A glutamate at the end of a helix gave this site its most distinctive feature, a negative charge beside a largely hydrophobic patch. It belonged to the target, a short-chain dehydrogenase/reductase from the Terrabacteria group, possibly just one domain of that protein. The binder was a nanobody, numbered here sequentially along its chain and not by an antibody scheme. All structures and effects on binding were computed, not measured.

Target sequence: MTKTILITGTSSGLGKGTARLFAHEGWNVVATMRRPEEERDLVQLPNVLVTRLDVQDRVSIVSAIEAAIARFERIDAVFKVVRRQ

Starting nanobody: EVQLVESGGGLVQTGGSLRLSCTASGSITNFHMMGWYRQVPGTQYELVAGISSRGVTDYEDSVKGRFTISRDNAKNTLYLQMNSLKPEDTGMYYCAGLEPGSEELSWGQGTQVTVSS

Modelled complex:
Amino acid sequence: MTKTILITGTSSGLGKGTARLFAHEGWNVVATMRRPEEERDLVQLPNVLVTRLDVQDRVSIVSAIEAAIARFERIDAVFKVVRRQ
Amino acid sequence: EVQLVESGGGLVQTGGSLRLSCTASGSITNFHMMGWYRQVPGTQYELVAGISSRGVTDYEDSVKGRFTISRDNAKNTLYLQMNSLKPEDTGMYYCAGLEPGSEELSWGQGTQVTVSS
């Protein structure tokens, strides 16, 4: 059964590269970002869902989770991209 | 929590080579993925090279053909072979991985790579 990972902050190098690696391994990837309409690379991958998630907007968080479940039926892992301290 | 320790950084001339090592305090096959990340001064962090639990690799476009990620599971060690180094490769290099059940990467302390012209 194909595993699904939800990743925040995927519009930039750290999150974007990690999303691509999981997709290449065969995970389903929910790649989230504040402005999904600007994403042009990850949208080309068949097992990647690009969707909006703004951590300051609870509705967007719920909507992203609902979209993930609707597309891939499950979420097995979450990766939160944060600034390295 | 698994601890990661990098080594192998240093000063090298353009065109030179370095091999970075990352030794883990536990099994590296337990990570969902591991990788080498870098911060070039004035930029954000990027995944330079990654390796999945099943051994699938991926590389940033600017390092393809020059860098090779590999691992030795028996020694719990991840490697990055860096050939044909350019000044643009200068930066702090980190070993990191995503453990099952974690929502954040586990990071090493970093090792500095400086490529002089």

The glutamate was target E25, and the nanobody's CDR2 gathered around it, with R54 forming a salt bridge. CDR1 covered target L21, F22 and W27, CDR3 lay along the strand carrying V78, F79 and K80, and framework residues met L14, T18 and R84. Each design added one mutation to the incumbent, the best design so far, and was compared with it.

The first design, S52N in CDR2, was predicted to impair binding severely. Binder S52 had rested against target E25, but the asparagine variant could not be placed on the target with confidence. An amide is larger than a hydroxyl and has a different hydrogen-bonding geometry, so it may have fitted poorly here. The starting nanobody remained the incumbent.

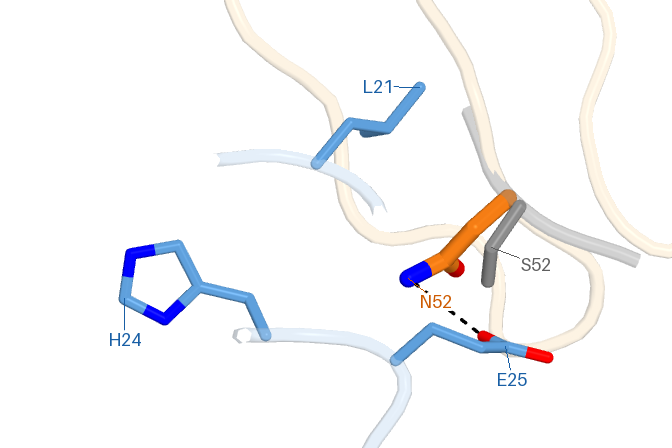
S52N near target L21, H24 and E25, with the old side chain in gray, the new one in orange and the target's residues in blue. The close-ups each come from a single predicted structure, whose polar contacts are dashed; only those that persist from model to model count as bonds in the text.

L105F, in CDR3, was expected to reduce affinity and was not kept. The leucine had packed against target F79, whereas the phenylalanine design gave no reliable pose. Two aromatic rings can pack well together, but a rigid, flat ring may have been unable to use the space that suited a branched leucine.

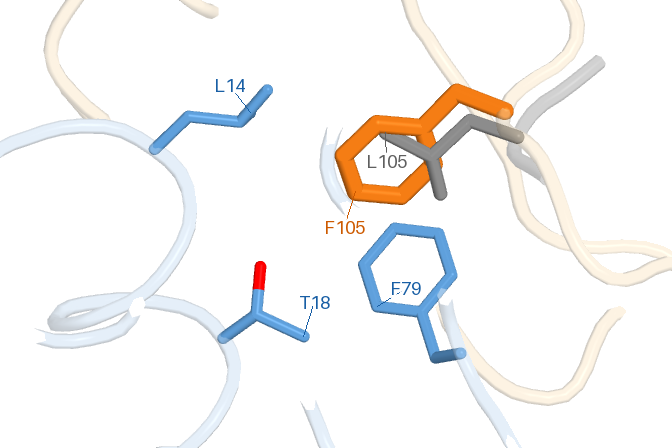
L105F with target L14, T18 and F79.

With G50D in CDR2, the prediction was a large loss of affinity. Binder G50 had only grazed target L21, and no dependable complex emerged for the aspartate. Glycine can be valuable for the room it leaves. A side chain here probably crowded the target helix, and this one also brought a charge toward a hydrophobic surface.

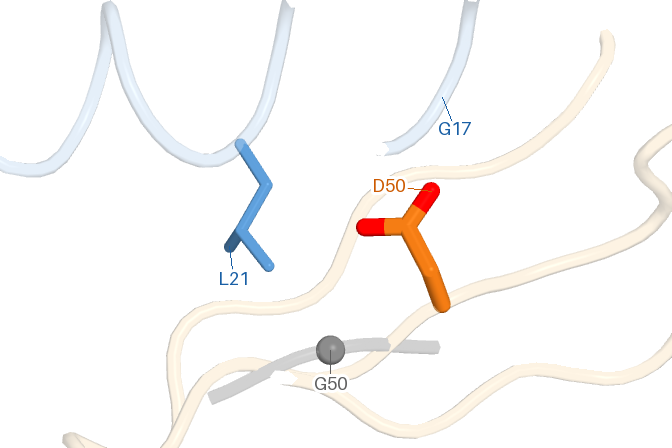
G50D with target G17 and L21.

Next came L98V in CDR3, which was predicted to weaken binding greatly. Binder L98 had touched both F22 on the target helix and F79 on the strand. The valine design had no trustworthy pose. Valine is hydrophobic too, but one carbon shorter, and it may have lacked the reach to span the two rings.

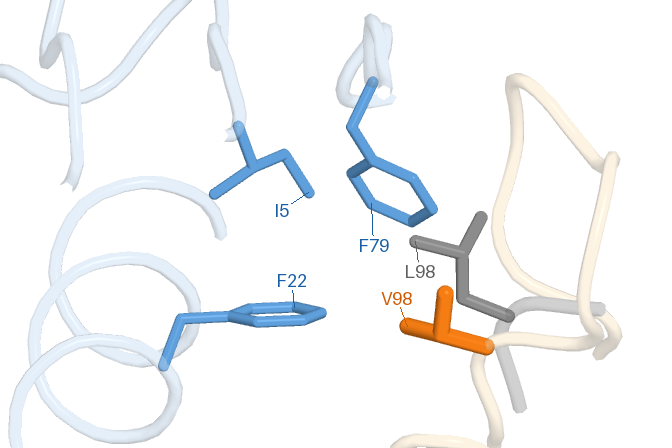
L98V with target I5, F22 and F79.

At the same position, L98N was also expected to reduce affinity sharply. The way this variant would sit on the target was unresolved. Asparagine roughly resembles leucine in outline, but its amide needs hydrogen-bond partners that target F22 and F79 would hardly supply. Together with valine, it suggested that both length and hydrophobic character mattered.

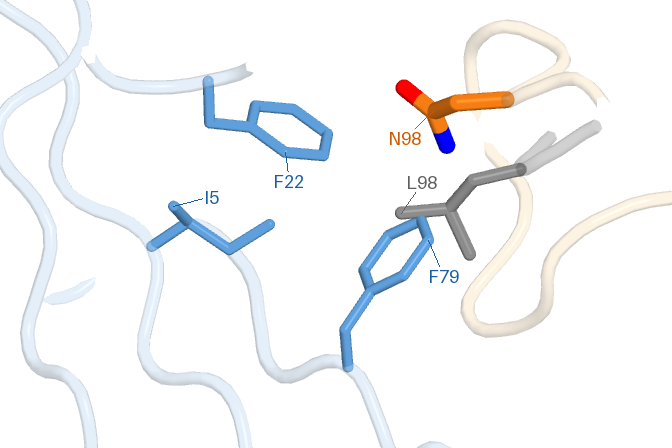
L98N with target I5, F22 and F79.

I51M, in CDR2, left predicted binding essentially unchanged. Isoleucine and methionine each made only glancing contact with target L21, so exchanging one hydrophobic side chain for the other apparently altered little at the interface. The incumbent kept its isoleucine.

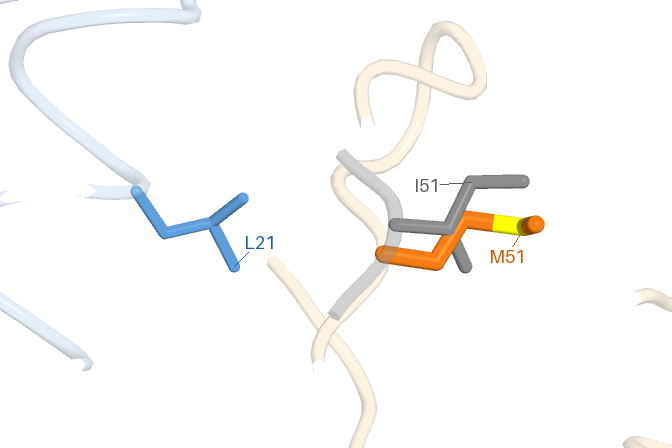
I51M with target L21.

The S52H design was predicted to impair binding, though less than S52N. In place of the serine's contact with target E25, there was no pose firm enough to interpret. Histidine can donate a hydrogen bond to a carboxylate, but its ring was probably too bulky for this spot.

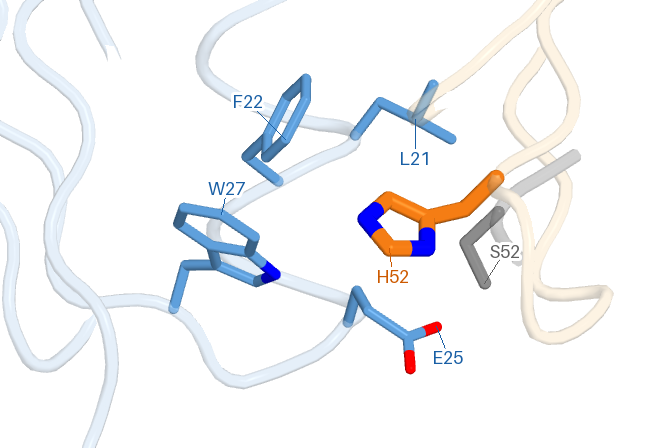
S52H with target L21, F22, E25 and W27.

For S52K, a steep fall in affinity was expected. A lysine near target E25 might seem to offer a salt bridge, yet the variant found no convincing placement. Binder R54 already paired with that glutamate, and a long side chain at position 52 may simply have had nowhere to go.

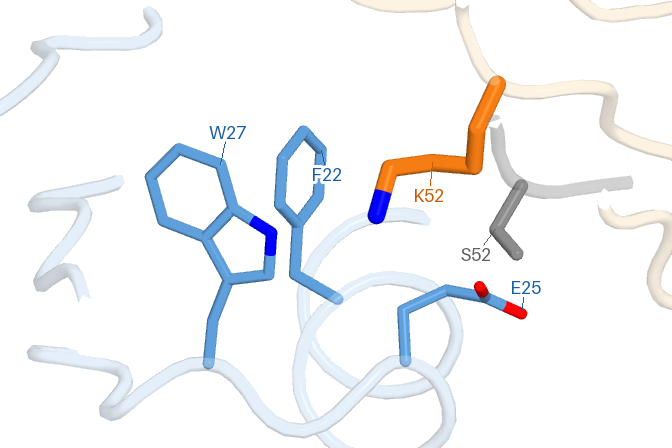
S52K with target F22, E25 and W27.

G50M was predicted to damage binding heavily. The glycine's light touch on target L21 gave way to an uncertain complex. Methionine is uncharged and would ordinarily suit a leucine neighbor, so charge alone seemed unlikely to explain the earlier aspartate result. Lack of space fitted both.

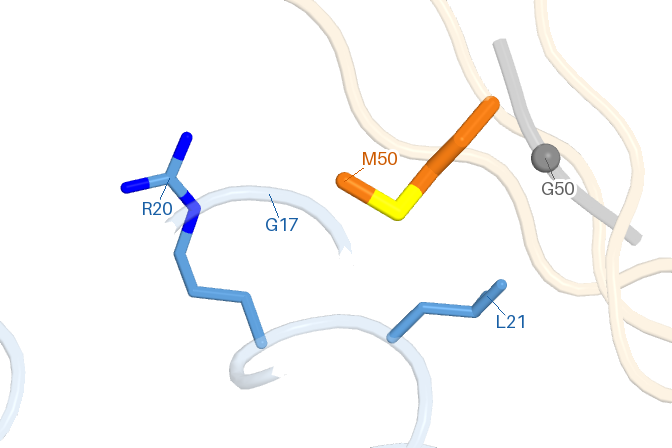
G50M with target G17, R20 and L21.

E103V, in CDR3, was expected to enhance affinity, and this design became the incumbent. The glutamate had packed on target V78 and K80, joined K80 through a backbone-to-backbone hydrogen bond, and formed a salt bridge with it. Valine gave up the salt bridge but kept the packing and the backbone bond.

Exposed salt bridges often contribute little, because water competes for both charges. Valine, branched at its beta carbon, favors an extended backbone and offers a nonpolar surface, which plausibly suited pairing with the target strand beside V78.

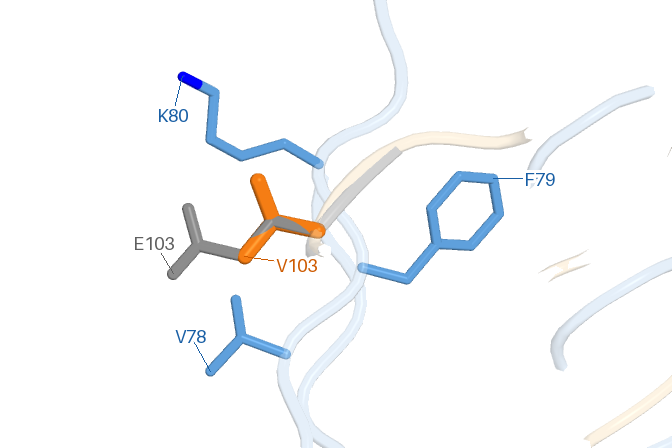
E103V with target V78, F79 and K80.

On this new background, S52T was predicted to improve binding and was carried forward along with V103. The serine had been hydrogen-bonded to target E25 and packed against it. Threonine preserved both interactions and added packing on target L21. It probably succeeded by retaining the hydroxyl while adding only a methyl group, whereas asparagine, histidine and lysine had removed the hydroxyl and extended farther.

Elsewhere, binder D58 lost its packing against target R20, though their salt bridge remained, and binder K64 came close to the like charge of R20. Neither shift looked helpful, but the net prediction was favorable.

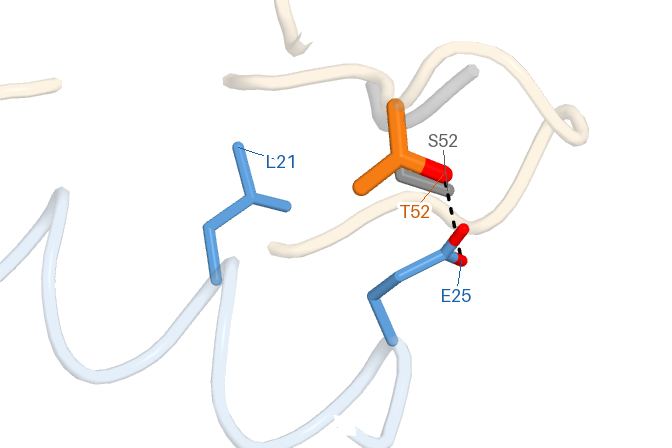
S52T with target L21 and E25.

D58V, in CDR2, was expected to reduce affinity drastically. In the incumbent, the aspartate made a salt bridge with target R20 and a hydrogen bond to H24. Valine's side chain could make neither, and the design yielded no credible pose. The same move from an acid to valine had been favorable at position 103, which showed that each salt bridge had to be judged in its own setting.

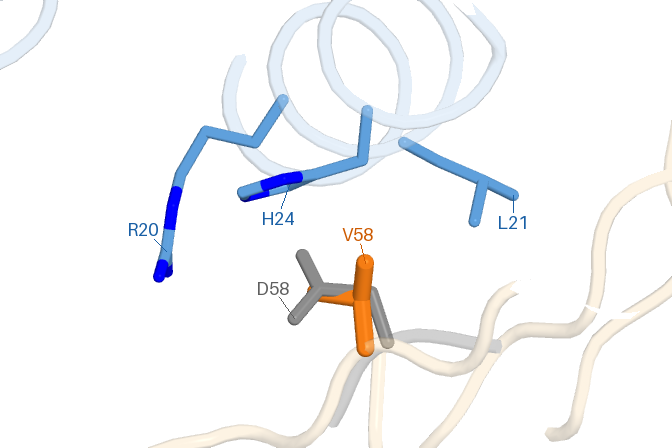
D58V with target R20, L21 and H24.

A large predicted loss of binding followed L98Y. Tyrosine kept the leucine's contact with target F22 and reached I5, but no longer packed on F79. Binder S53 gained a hydrogen bond to target E25, while binder V56 lost its packing on E25, Y59 its backbone hydrogen bond to R20, and V103 its packing on V78. Changes so widely spread suggested that the larger ring had nudged the whole nanobody out of position. Leucine was retained.

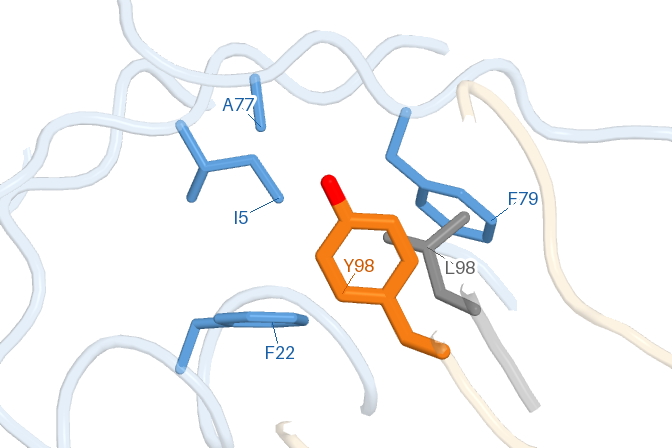
L98Y with target I5, F22, A77 and F79.

The D58Y design was predicted to bind far more weakly than the incumbent. No reliable arrangement replaced the aspartate's links to target R20 and H24. Tyrosine can form hydrogen bonds and stack against arginine, but these abilities apparently could not substitute for a compact negative charge.

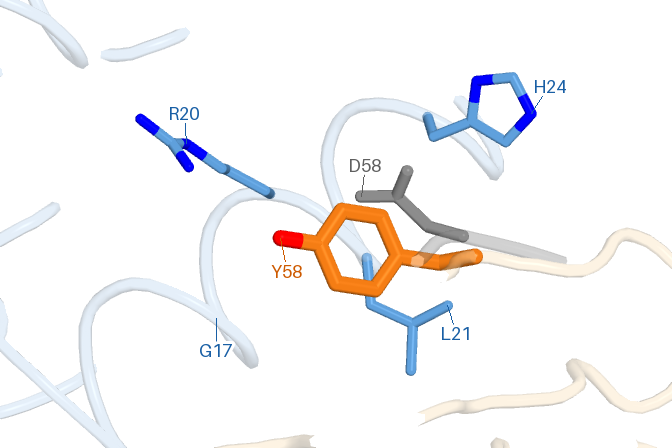
D58Y with target G17, R20, L21 and H24.

G50T was expected to lower affinity by a wide margin. Where glycine had just brushed target L21, threonine left the complex poorly defined. Acidic, hydrophobic and small polar replacements had now all fared badly, which pointed to a need for empty space, or perhaps for glycine's backbone flexibility.

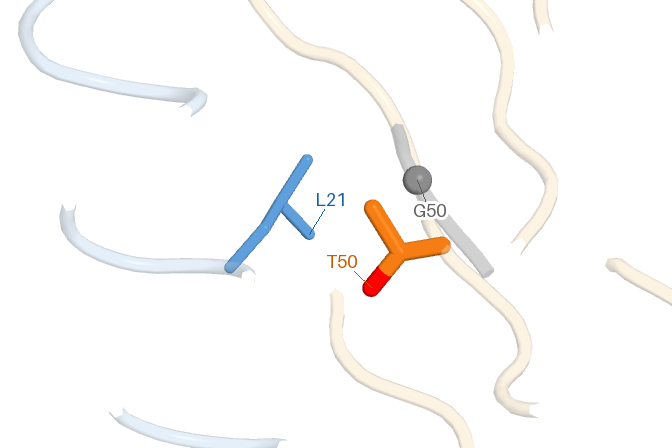
G50T with target L21.

Under V103Y, predicted binding deteriorated greatly. Valine had packed on target V78 and K80 and made the backbone hydrogen bond to K80, but the tyrosine design could not be positioned with any assurance. Since both glutamate and valine had been accommodated, the broad ring may have hindered the close approach that backbone pairing requires.

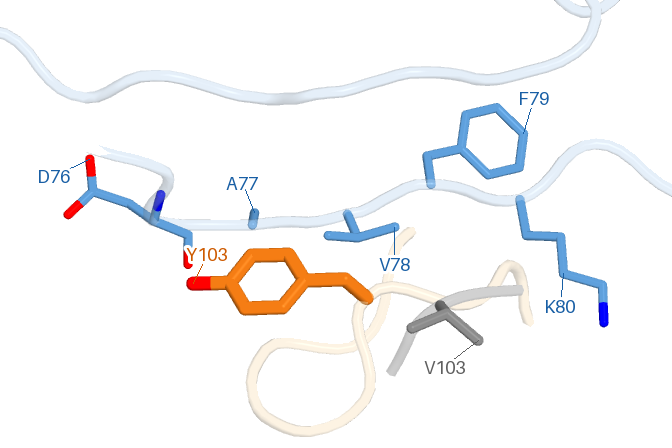
V103Y laid onto the earlier design's pose, with target D76, A77, V78, F79 and K80.

D58I was predicted to impair binding profoundly. Isoleucine had no side-chain group to pair with target R20 or H24, and its pose was likewise in doubt. Valine, tyrosine and isoleucine differed in shape but all removed the carboxylate, making that loss the likeliest common cause.

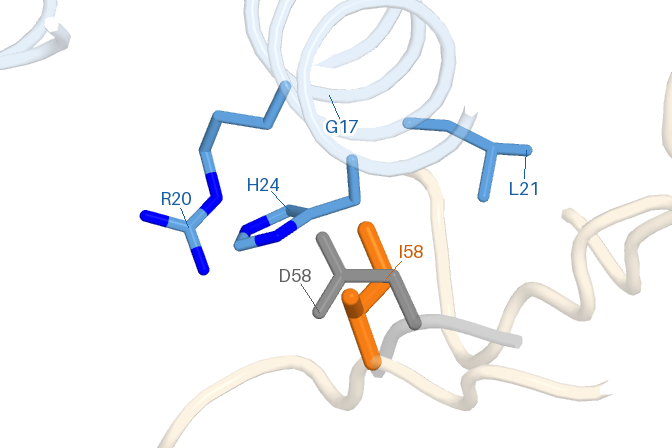
D58I with target G17, R20, L21 and H24.

The best design overall carried E103V and S52T. It was expected to bind much more strongly than the starting nanobody, although its modelled interface was only moderately confident.

Final nanobody: EVQLVESGGGLVQTGGSLRLSCTASGSITNFHMMGWYRQVPGTQYELVAGITSRGVTDYEDSVKGRFTISRDNAKNTLYLQMNSLKPEDTGMYYCAGLEPGSVELSWGQGTQVTVSS

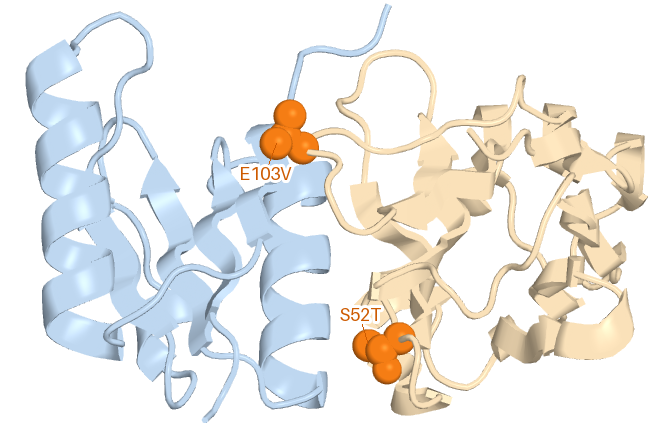
The whole final complex, with the target in pale blue, the binder in pale orange and the side chains that differ from the start as orange spheres.

In the final model, binder H32 and M33 covered the patch formed by target L21, F22 and W27, and R54 held its salt bridge to E25. In the framework, Y37, Y45 and W107 packed on target L14, with hydrogen bonds from Y37 to T18 and from Y45 to R84 and the backbone of L14, while D61 paired with R20. These binder positions were never mutated, so their individual importance was untested.

Along the target helix, the predictions favored a small hydroxyl-bearing side chain at binder position 52, best of all threonine, to meet E25 and touch L21. They favored glycine at 50, beside L21, and aspartate at 58, facing R20 and H24. Toward the strand, they favored leucine at 98 to span F22 and F79, leucine over phenylalanine at 105, and a compact valine at 103 that preserved the backbone bond to K80. They weighed against adding a side chain at 50, placing longer residues at 52, removing the acid at 58, shortening 98 or making it polar, and putting aromatic rings at 98, 103 or 105.